# Designing a minibinder against an Arenibacter TOBE domain

The starting design is a 72-residue helical minibinder: SLEKTLRHRMNRLKQLMQGPEKLTTMELFLARLSINNLIDTANDYDDMDELKRELQETKKAVEAAWEKRQRQ

Its target is a TOBE domain-containing protein from Arenibacter, possibly just one domain of it: MNSFKGHILEVETVGNLSLVRVALGKNTQWVSVVLDTPQTAPYLVPREDIRVLFKETEVILNLQDPNLLSVDNYLKGTVKEVEAGEILSRLVLDTEIGELVAVVGSKSLKRLGLDRNMSVLAMVKMNELILAP

Folding the sequences together gives this model.
């Protein structure tokens, strides 16, 4: 489980659904969707310190322009470690917010030529995040 | 704590499932994604056994509400 500290920038609520914008670093803002509201979850307010959690298997690694994908959360990283398996491979990225772990298909690793010292984008869909105060 | 947060979100889902007809189809769909994400998150830890059991019961309620919506 990846886990990073940040703080809430803004909350947009429609019905029982909130879109939460989070600052994770100097240059990183992510969005999370949550089936909750500021009225039922009082920590959903600007300036609230929170943690952002997501599974290593929900990280997409992208070598190209993120603006061509329907994913709102991306973070630049440099590949630090690669543990290649037969089916799944584990990568550790250095990012501005710390070490980020991705688990990807080993065939995708090989096809993309992912190796140490490469610049990549880590991408995560807004529905795969957990916010914890 | 994380466990407190997961329990709060589970309890919110349980509350919403008391009147699922008041939810939009998108909100009900997201309830299904949310309960699975809570289960997966809790399963990453060794010390949340009671919460894990309660999450499974909550999932049954969410899935029942979804099935009812699909038959309408």
């Amino acid at each position: 489980m990846n886990s990073f500290k940040g703080h809430i920038l803004e909350v947009e609520t429609v019905g029982n659904l909130s879109l939460v914008r989070v600052a994770l670093g100097k240059n990183t803002q992510w969005v999370s969707v949550v089936l909750d509201t500021p009225q039922t979850a009082p920590y959903l307010v600007p300036r609230e310190d929170i943690r952002v959690l997501f599974k290593e298997t929900e990280v997409i690694l992208n070598l190209q322009d993120p603006n061509l994908l329907s994913v709102d959360n991306y973070l630049k990283g440099t590949v630090k470690e690669v543990e290649a398996g037969e089916i799944l491979s584990r990568l550790v990225l250095d990012t501005e917010i710390g070490e980020l772990v991705a688990v990807v298909g080993s065939k995708s690793l090989k096809r993309l030529g992912l190796d140490r010292n490469m610049s990549v984008l880590a991408m995560v869909k807004m529905n795969e995040l957990i916010l914890a105060p | 704590s994380l466990e407190k947060t997961l329990r709060h979100r589970m309890n919110r889902l349980k509350q919403l499932m008391q009147g699922p007809e008041k939810l939009t189809t998108m909100e009900l769909f997201l309830a299904r994604l949310s309960i699975n994400n809570l289960i997966d998150t809790a399963n990453d830890y060794d010390d949340m056994d009671e919460l894990k059991r309660e999450l499974q019961e909550t999932k049954k309620a969410v899935e029942a509400a979804w099935e009812k919506r699909q038959r309408q």

Two binder helices form the interface. On helix 1, Arg9 rests against target Val34, while His8 and Arg12 engage the target loop carrying Asp36 and Thr40. On helix 2, Glu27 hydrogen-bonds to target Asn16, Leu30 meets target Leu17, and Asn37 lies against target Ile130.

All structures and binding outcomes here come from computation, not laboratory measurement. Each candidate is built on the working design, the best so far, and compared with it.

## 1. L6K+L16F

In which direction does L6K+L16F push binding?

Result: Sharply downward, by prediction, so both changes are dropped. On helix 1, Leu6 grazes target Ile130, whereas lysine finds no steady partner. Phe16 keeps leucine's contact with target Leu35 and adds Asn16, but binder Arg12 loses its hydrogen bond to that asparagine. The ring may crowd this loop, though either change could be responsible.

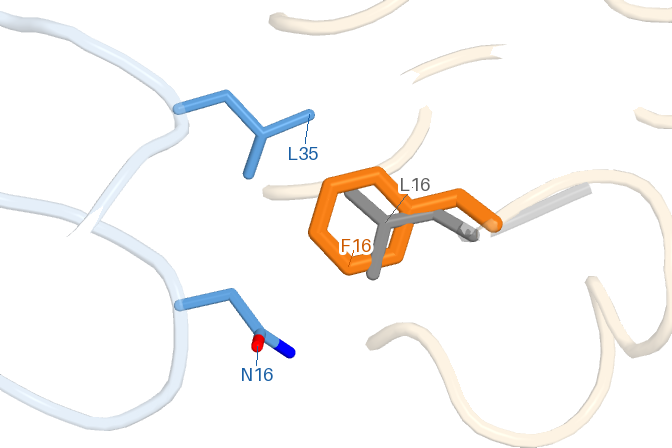
L16F beside target Asn16 and Leu35, with the old side chain gray, the new one orange and target residues blue. Only one of the repeated predictions is pictured each time, with dashes for its possible hydrogen bonds; the text follows the consensus of the predictions, so the two can differ.

## 2. M26E+N37L

How does the M26E+N37L variant bind compared with the working design?

Result: It is predicted to bind more tightly and becomes the working design. On helix 2, Glu26 reaches target Leu17, where methionine had no lasting contact. Leu37 retains asparagine's contact with target Ile130 and adds Glu128, plausibly giving the greasy isoleucine a better partner. Binder Leu30 gains target Val33 and Leu35, although binder Asp40 loses its salt bridge to target Lys55.

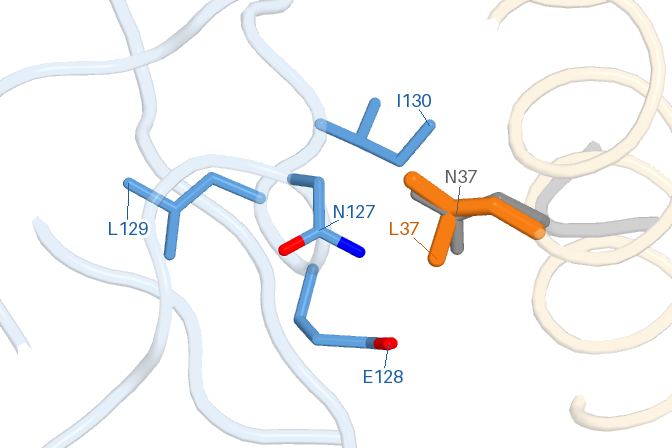
N37L with target Asn127, Glu128, Leu129 and Ile130.

## 3. E26L

Does E26L improve affinity for the target?

Result: No, predicted affinity is steady, and Glu26 stays. Leucine gives up the contact with target Leu17 at no evident cost, suggesting that the preceding gain owes more to Leu37.

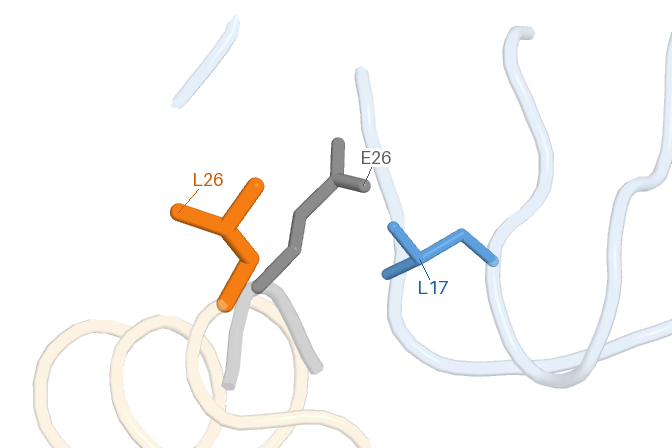
E26L near target Leu17.

## 4. T5W+L38F

Which way does T5W+L38F move binding?

Result: Downward in the model, so neither change is kept. Thr5 touches target Ala132 and Pro133; tryptophan adds Tyr43 and a hydrogen bond to the Leu131 backbone. Phe38 presses on target Ile130, which leucine only brushed. However, binder His8 and Arg12 lose hydrogen bonds to the target's Asp36–Thr40 loop, so the added bulk may displace helix 1.

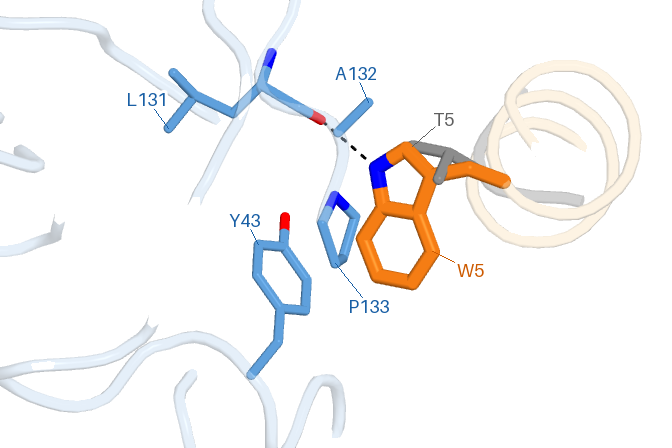
T5W with target Tyr43, Leu131, Ala132 and Pro133.

## 5. L37E

How does the L37E variant compare in binding?

Result: It is expected to bind more weakly, so Leu37 remains. Glutamate loses target Ile130, still touches Glu128 and comes close to Glu58. Trading hydrophobic contact for a negative charge among target acids probably explains the drop.

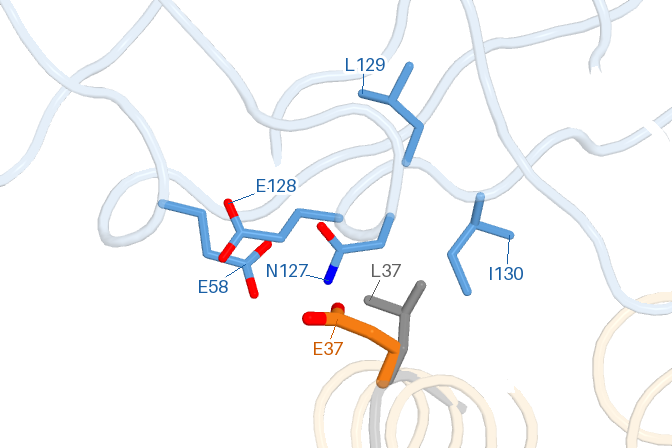
L37E with target Glu58 and Asn127 through Ile130.

## 6. E27R+A31P

Is affinity improved by E27R+A31P?

Result: No, computed affinity drops, and the pair is discarded. Glu27 hydrogen-bonds to the backbone and side chain of target Asn16 and nestles against Leu17 and Leu35; arginine holds none of these. Pro31 sits closer against target Leu35 than alanine did, but proline can distort a helix. Both changes are plausible causes.

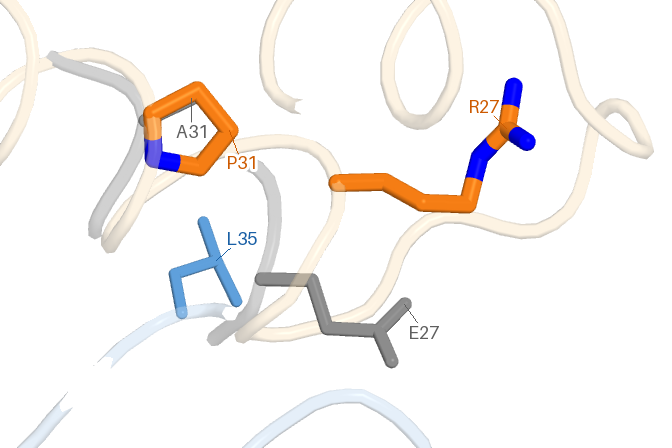
E27R+A31P near target Leu35, with the old binder overlaid on the new pose.

## 7. L2Q+E27S

In which direction does L2Q+E27S push binding?

Result: Steeply downward, by prediction, and the working design stands. Gln2 touches target Leu53 just as leucine did. Ser27 appears too short to replace glutamate's hydrogen bonds and only skims target Asn16, Leu17 and Leu35, making it the likelier cause.

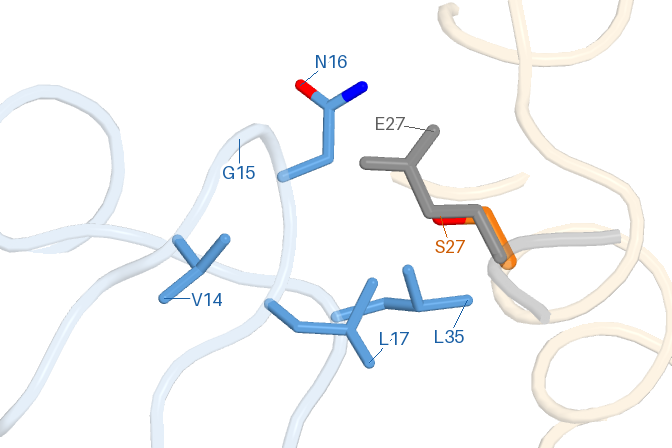
E27S with target Val14 through Leu17, and Leu35.

## 8. L30I+L37M

How does the L30I+L37M variant bind relative to the working design?

Result: About equally well in the model, so both leucines stay. Ile30 keeps target Leu17 but loses Val33 and Leu35. Met37 preserves target Glu128 and Ile130 and adds Leu129. The changes may offset each other, or both may be tolerable hydrophobic swaps.

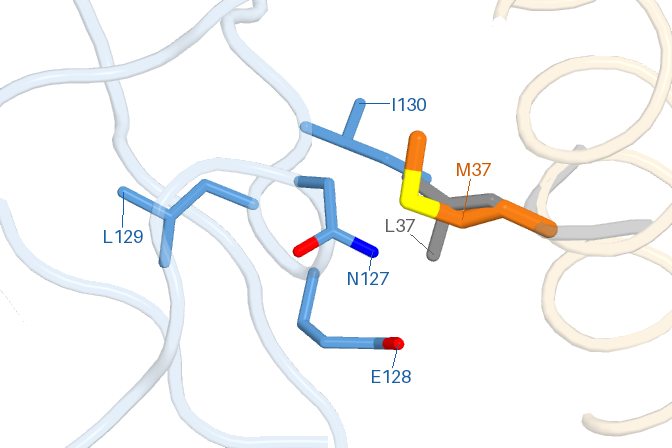
L37M with target Asn127 through Ile130.

## 9. L2M

Does L2M strengthen binding?

Result: No, predicted affinity holds level, and Leu2 is retained. Methionine covers target Leu53 as leucine does, a conservative exchange near the tip of helix 1.

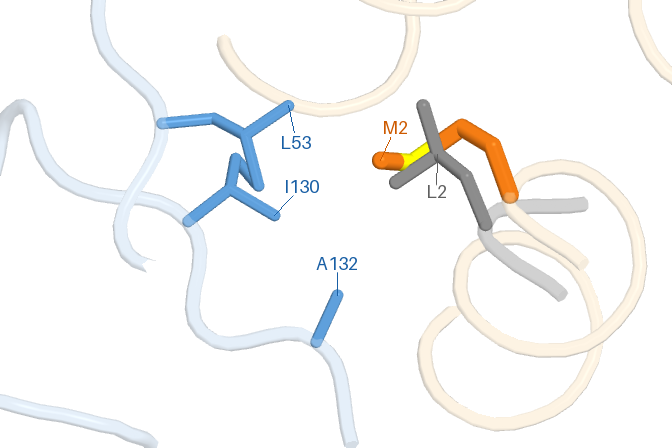
L2M with target Leu53, Ile130 and Ala132.

## 10. R12E+L13Q

Where does R12E+L13Q send binding?

Result: Downward, according to the prediction, so neither is adopted. Arg12 forms a salt bridge with target Asp36 and a hydrogen bond with Thr40. Glutamate still touches Thr40, but loses both bonds and sets like charges together, a likely penalty. Gln13, like leucine, hardly reaches target Leu35.

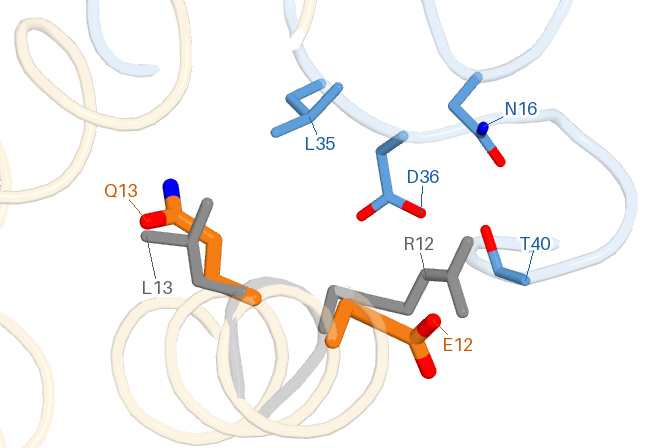
R12E+L13Q with target Asn16, Leu35, Asp36 and Thr40.

## 11. R12T

How does the R12T variant compare in binding?

Result: It is modelled to bind much as the working design does, and Arg12 stays. Threonine replaces the salt bridge with a hydrogen bond to target Asp36. A positive charge therefore seems optional here, and the previous loss may reflect repulsion or the accompanying Gln13.

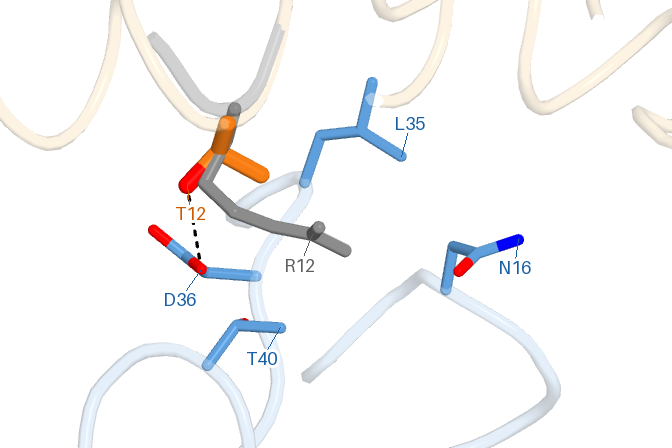
R12T with target Asn16, Leu35, Asp36 and Thr40.

## 12. H8N

Does H8N raise affinity?

Result: No, computed affinity is steady, leaving His8 in place. Asparagine forfeits histidine's hydrogen bonds to target Asp36 and the Thr40 backbone and makes no stable contact. Those bonds apparently contribute little, perhaps because water can replace them.

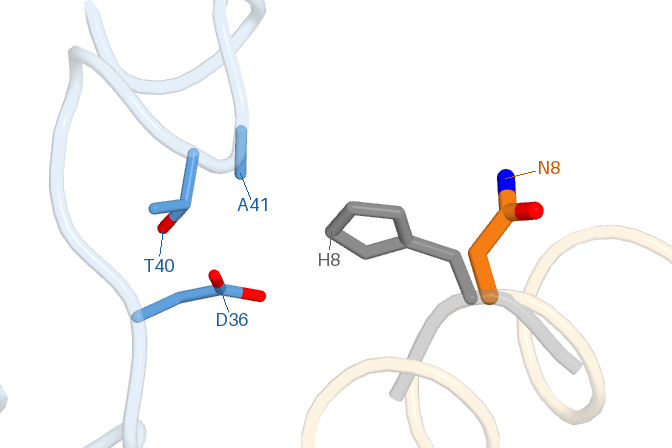
H8N with target Asp36, Thr40 and Ala41.

## 13. H8N+R9Q

Which way does H8N+R9Q push binding?

Result: Nowhere; predicted binding stays put, as does the working design. Asn8 again lacks a partner. Gln9 exchanges arginine's contact with target Val34 for a hydrogen bond to the Leu131 backbone, apparently an even trade.

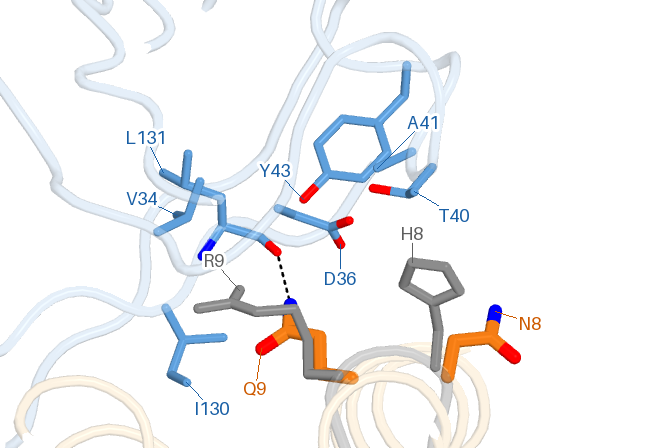
H8N+R9Q with target Val34, Asp36, Thr40, Ala41, Tyr43, Ile130 and Leu131.

## 14. E27Q

How does the E27Q variant bind compared with the working design?

Result: It is predicted to bind far more weakly, so Glu27 stays. Glutamine is nearly the same size, yet loses both hydrogen bonds to target Asn16 and keeps only Leu35. This lone change suggests that the loop needs a carboxylate, whose two oxygens both accept hydrogen bonds, and fits the losses with arginine and serine.

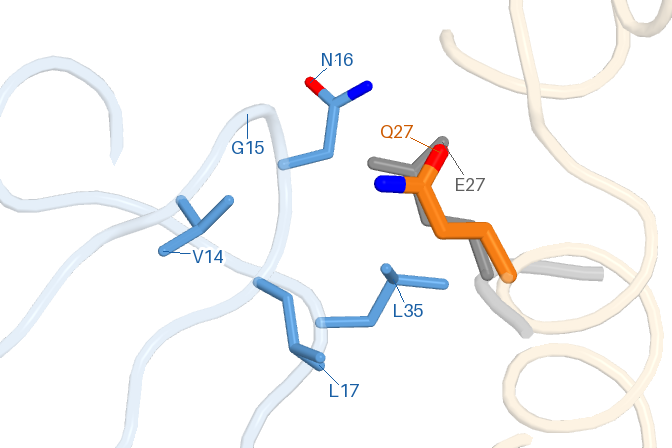
E27Q with target Val14 through Leu17, and Leu35.

## 15. R9H+L30F

Does R9H+L30F improve affinity?

Result: Yes, predicted affinity improves, and both changes enter the working design. His9 leaves target Val34 and hydrogen-bonds to the Leu131 backbone. Phe30 keeps leucine's contacts with target Leu17, Val33 and Leu35 and adds Val34. The ring plausibly fills this hydrophobic patch better, but neither change is tested alone.

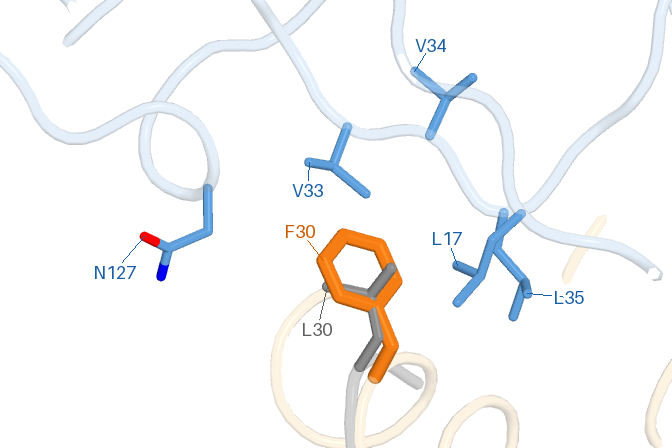
L30F with target Leu17, Val33, Val34, Leu35 and Asn127.

## 16. H8R

In which direction does H8R move binding?

Result: Upward in the model, and Arg8 is carried forward. His8 now rests on target Tyr43, whereas the longer arginine reaches Pro133. Binder Arg12 also gains a hydrogen bond to the backbone of target Leu35. Helix 1 may be better seated, though these small shifts do not fully explain the gain.

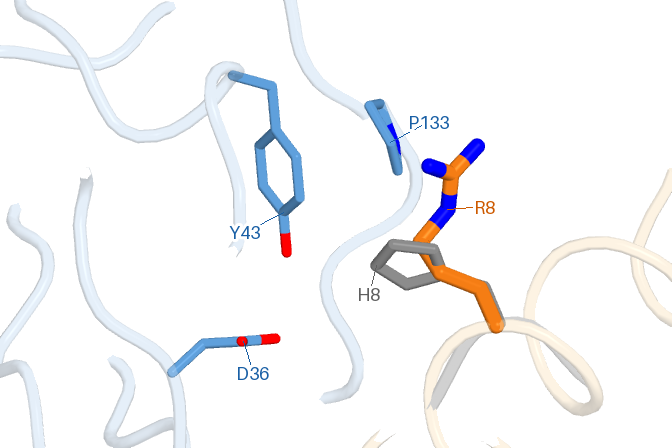
H8R with target Asp36, Tyr43 and Pro133.

## 17. L6H

How does the L6H variant bind relative to the working design?

Result: Its predicted binding is about the same, so Leu6 is kept. Both side chains merely graze target Ile130, suggesting a peripheral position.

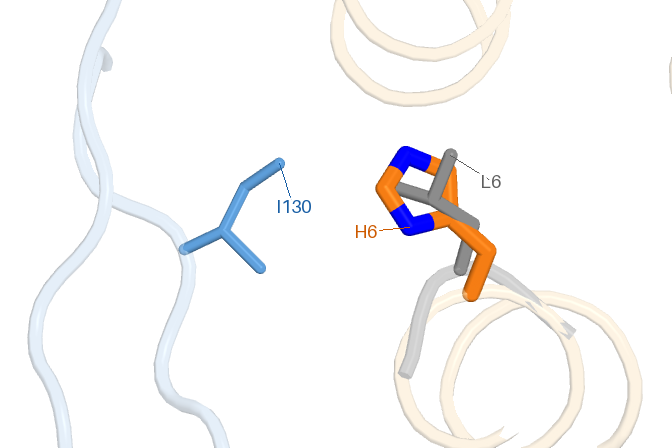
L6H near target Ile130.

## What this target wants

The best design combines H8R+R9H+M26E+L30F+N37L and is predicted to bind far better than the start, with a confidently modelled interface: SLEKTLRRHMNRLKQLMQGPEKLTTEELFFARLSINLLIDTANDYDDMDELKRELQETKKAVEAAWEKRQRQ

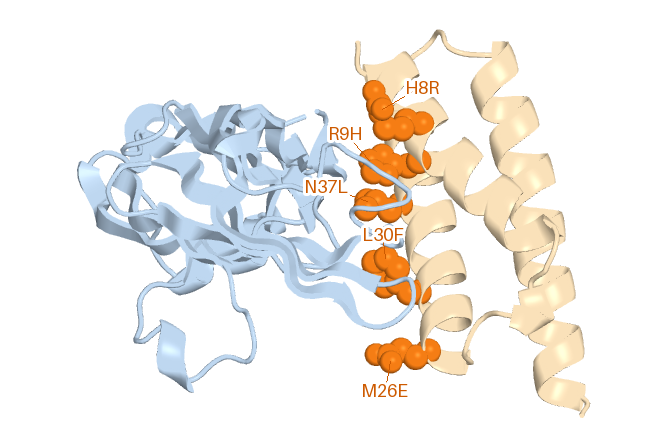
The final complex, with the target pale blue, the binder pale orange and side chains that differ from the start as orange spheres.

The predictions most clearly favor keeping binder Glu27, which hydrogen-bonds to target Asn16. Further along helix 2, they favor hydrophobic side chains: phenylalanine at 30, over target Leu17 and Val33 through Leu35, and leucine or perhaps methionine at 37, against target Ile130.

On helix 1, they favor arginine at 8, toward target Pro133, and a hydrogen-bond donor at 12, arginine or threonine, facing target Asp36. Histidine at 9 suits the target's Leu131 backbone, although its own contribution is unresolved. Positions 2, 6 and 26 tolerate at least some substitutions.

The predictions argue against replacing Glu27, even with glutamine, and against acids near target carboxylates, at 37 and probably 12. Added aromatic bulk at 5, 16 or 38, lysine at 6 and proline at 31 also warrant caution, though each appears only within an unfavorable pair of changes.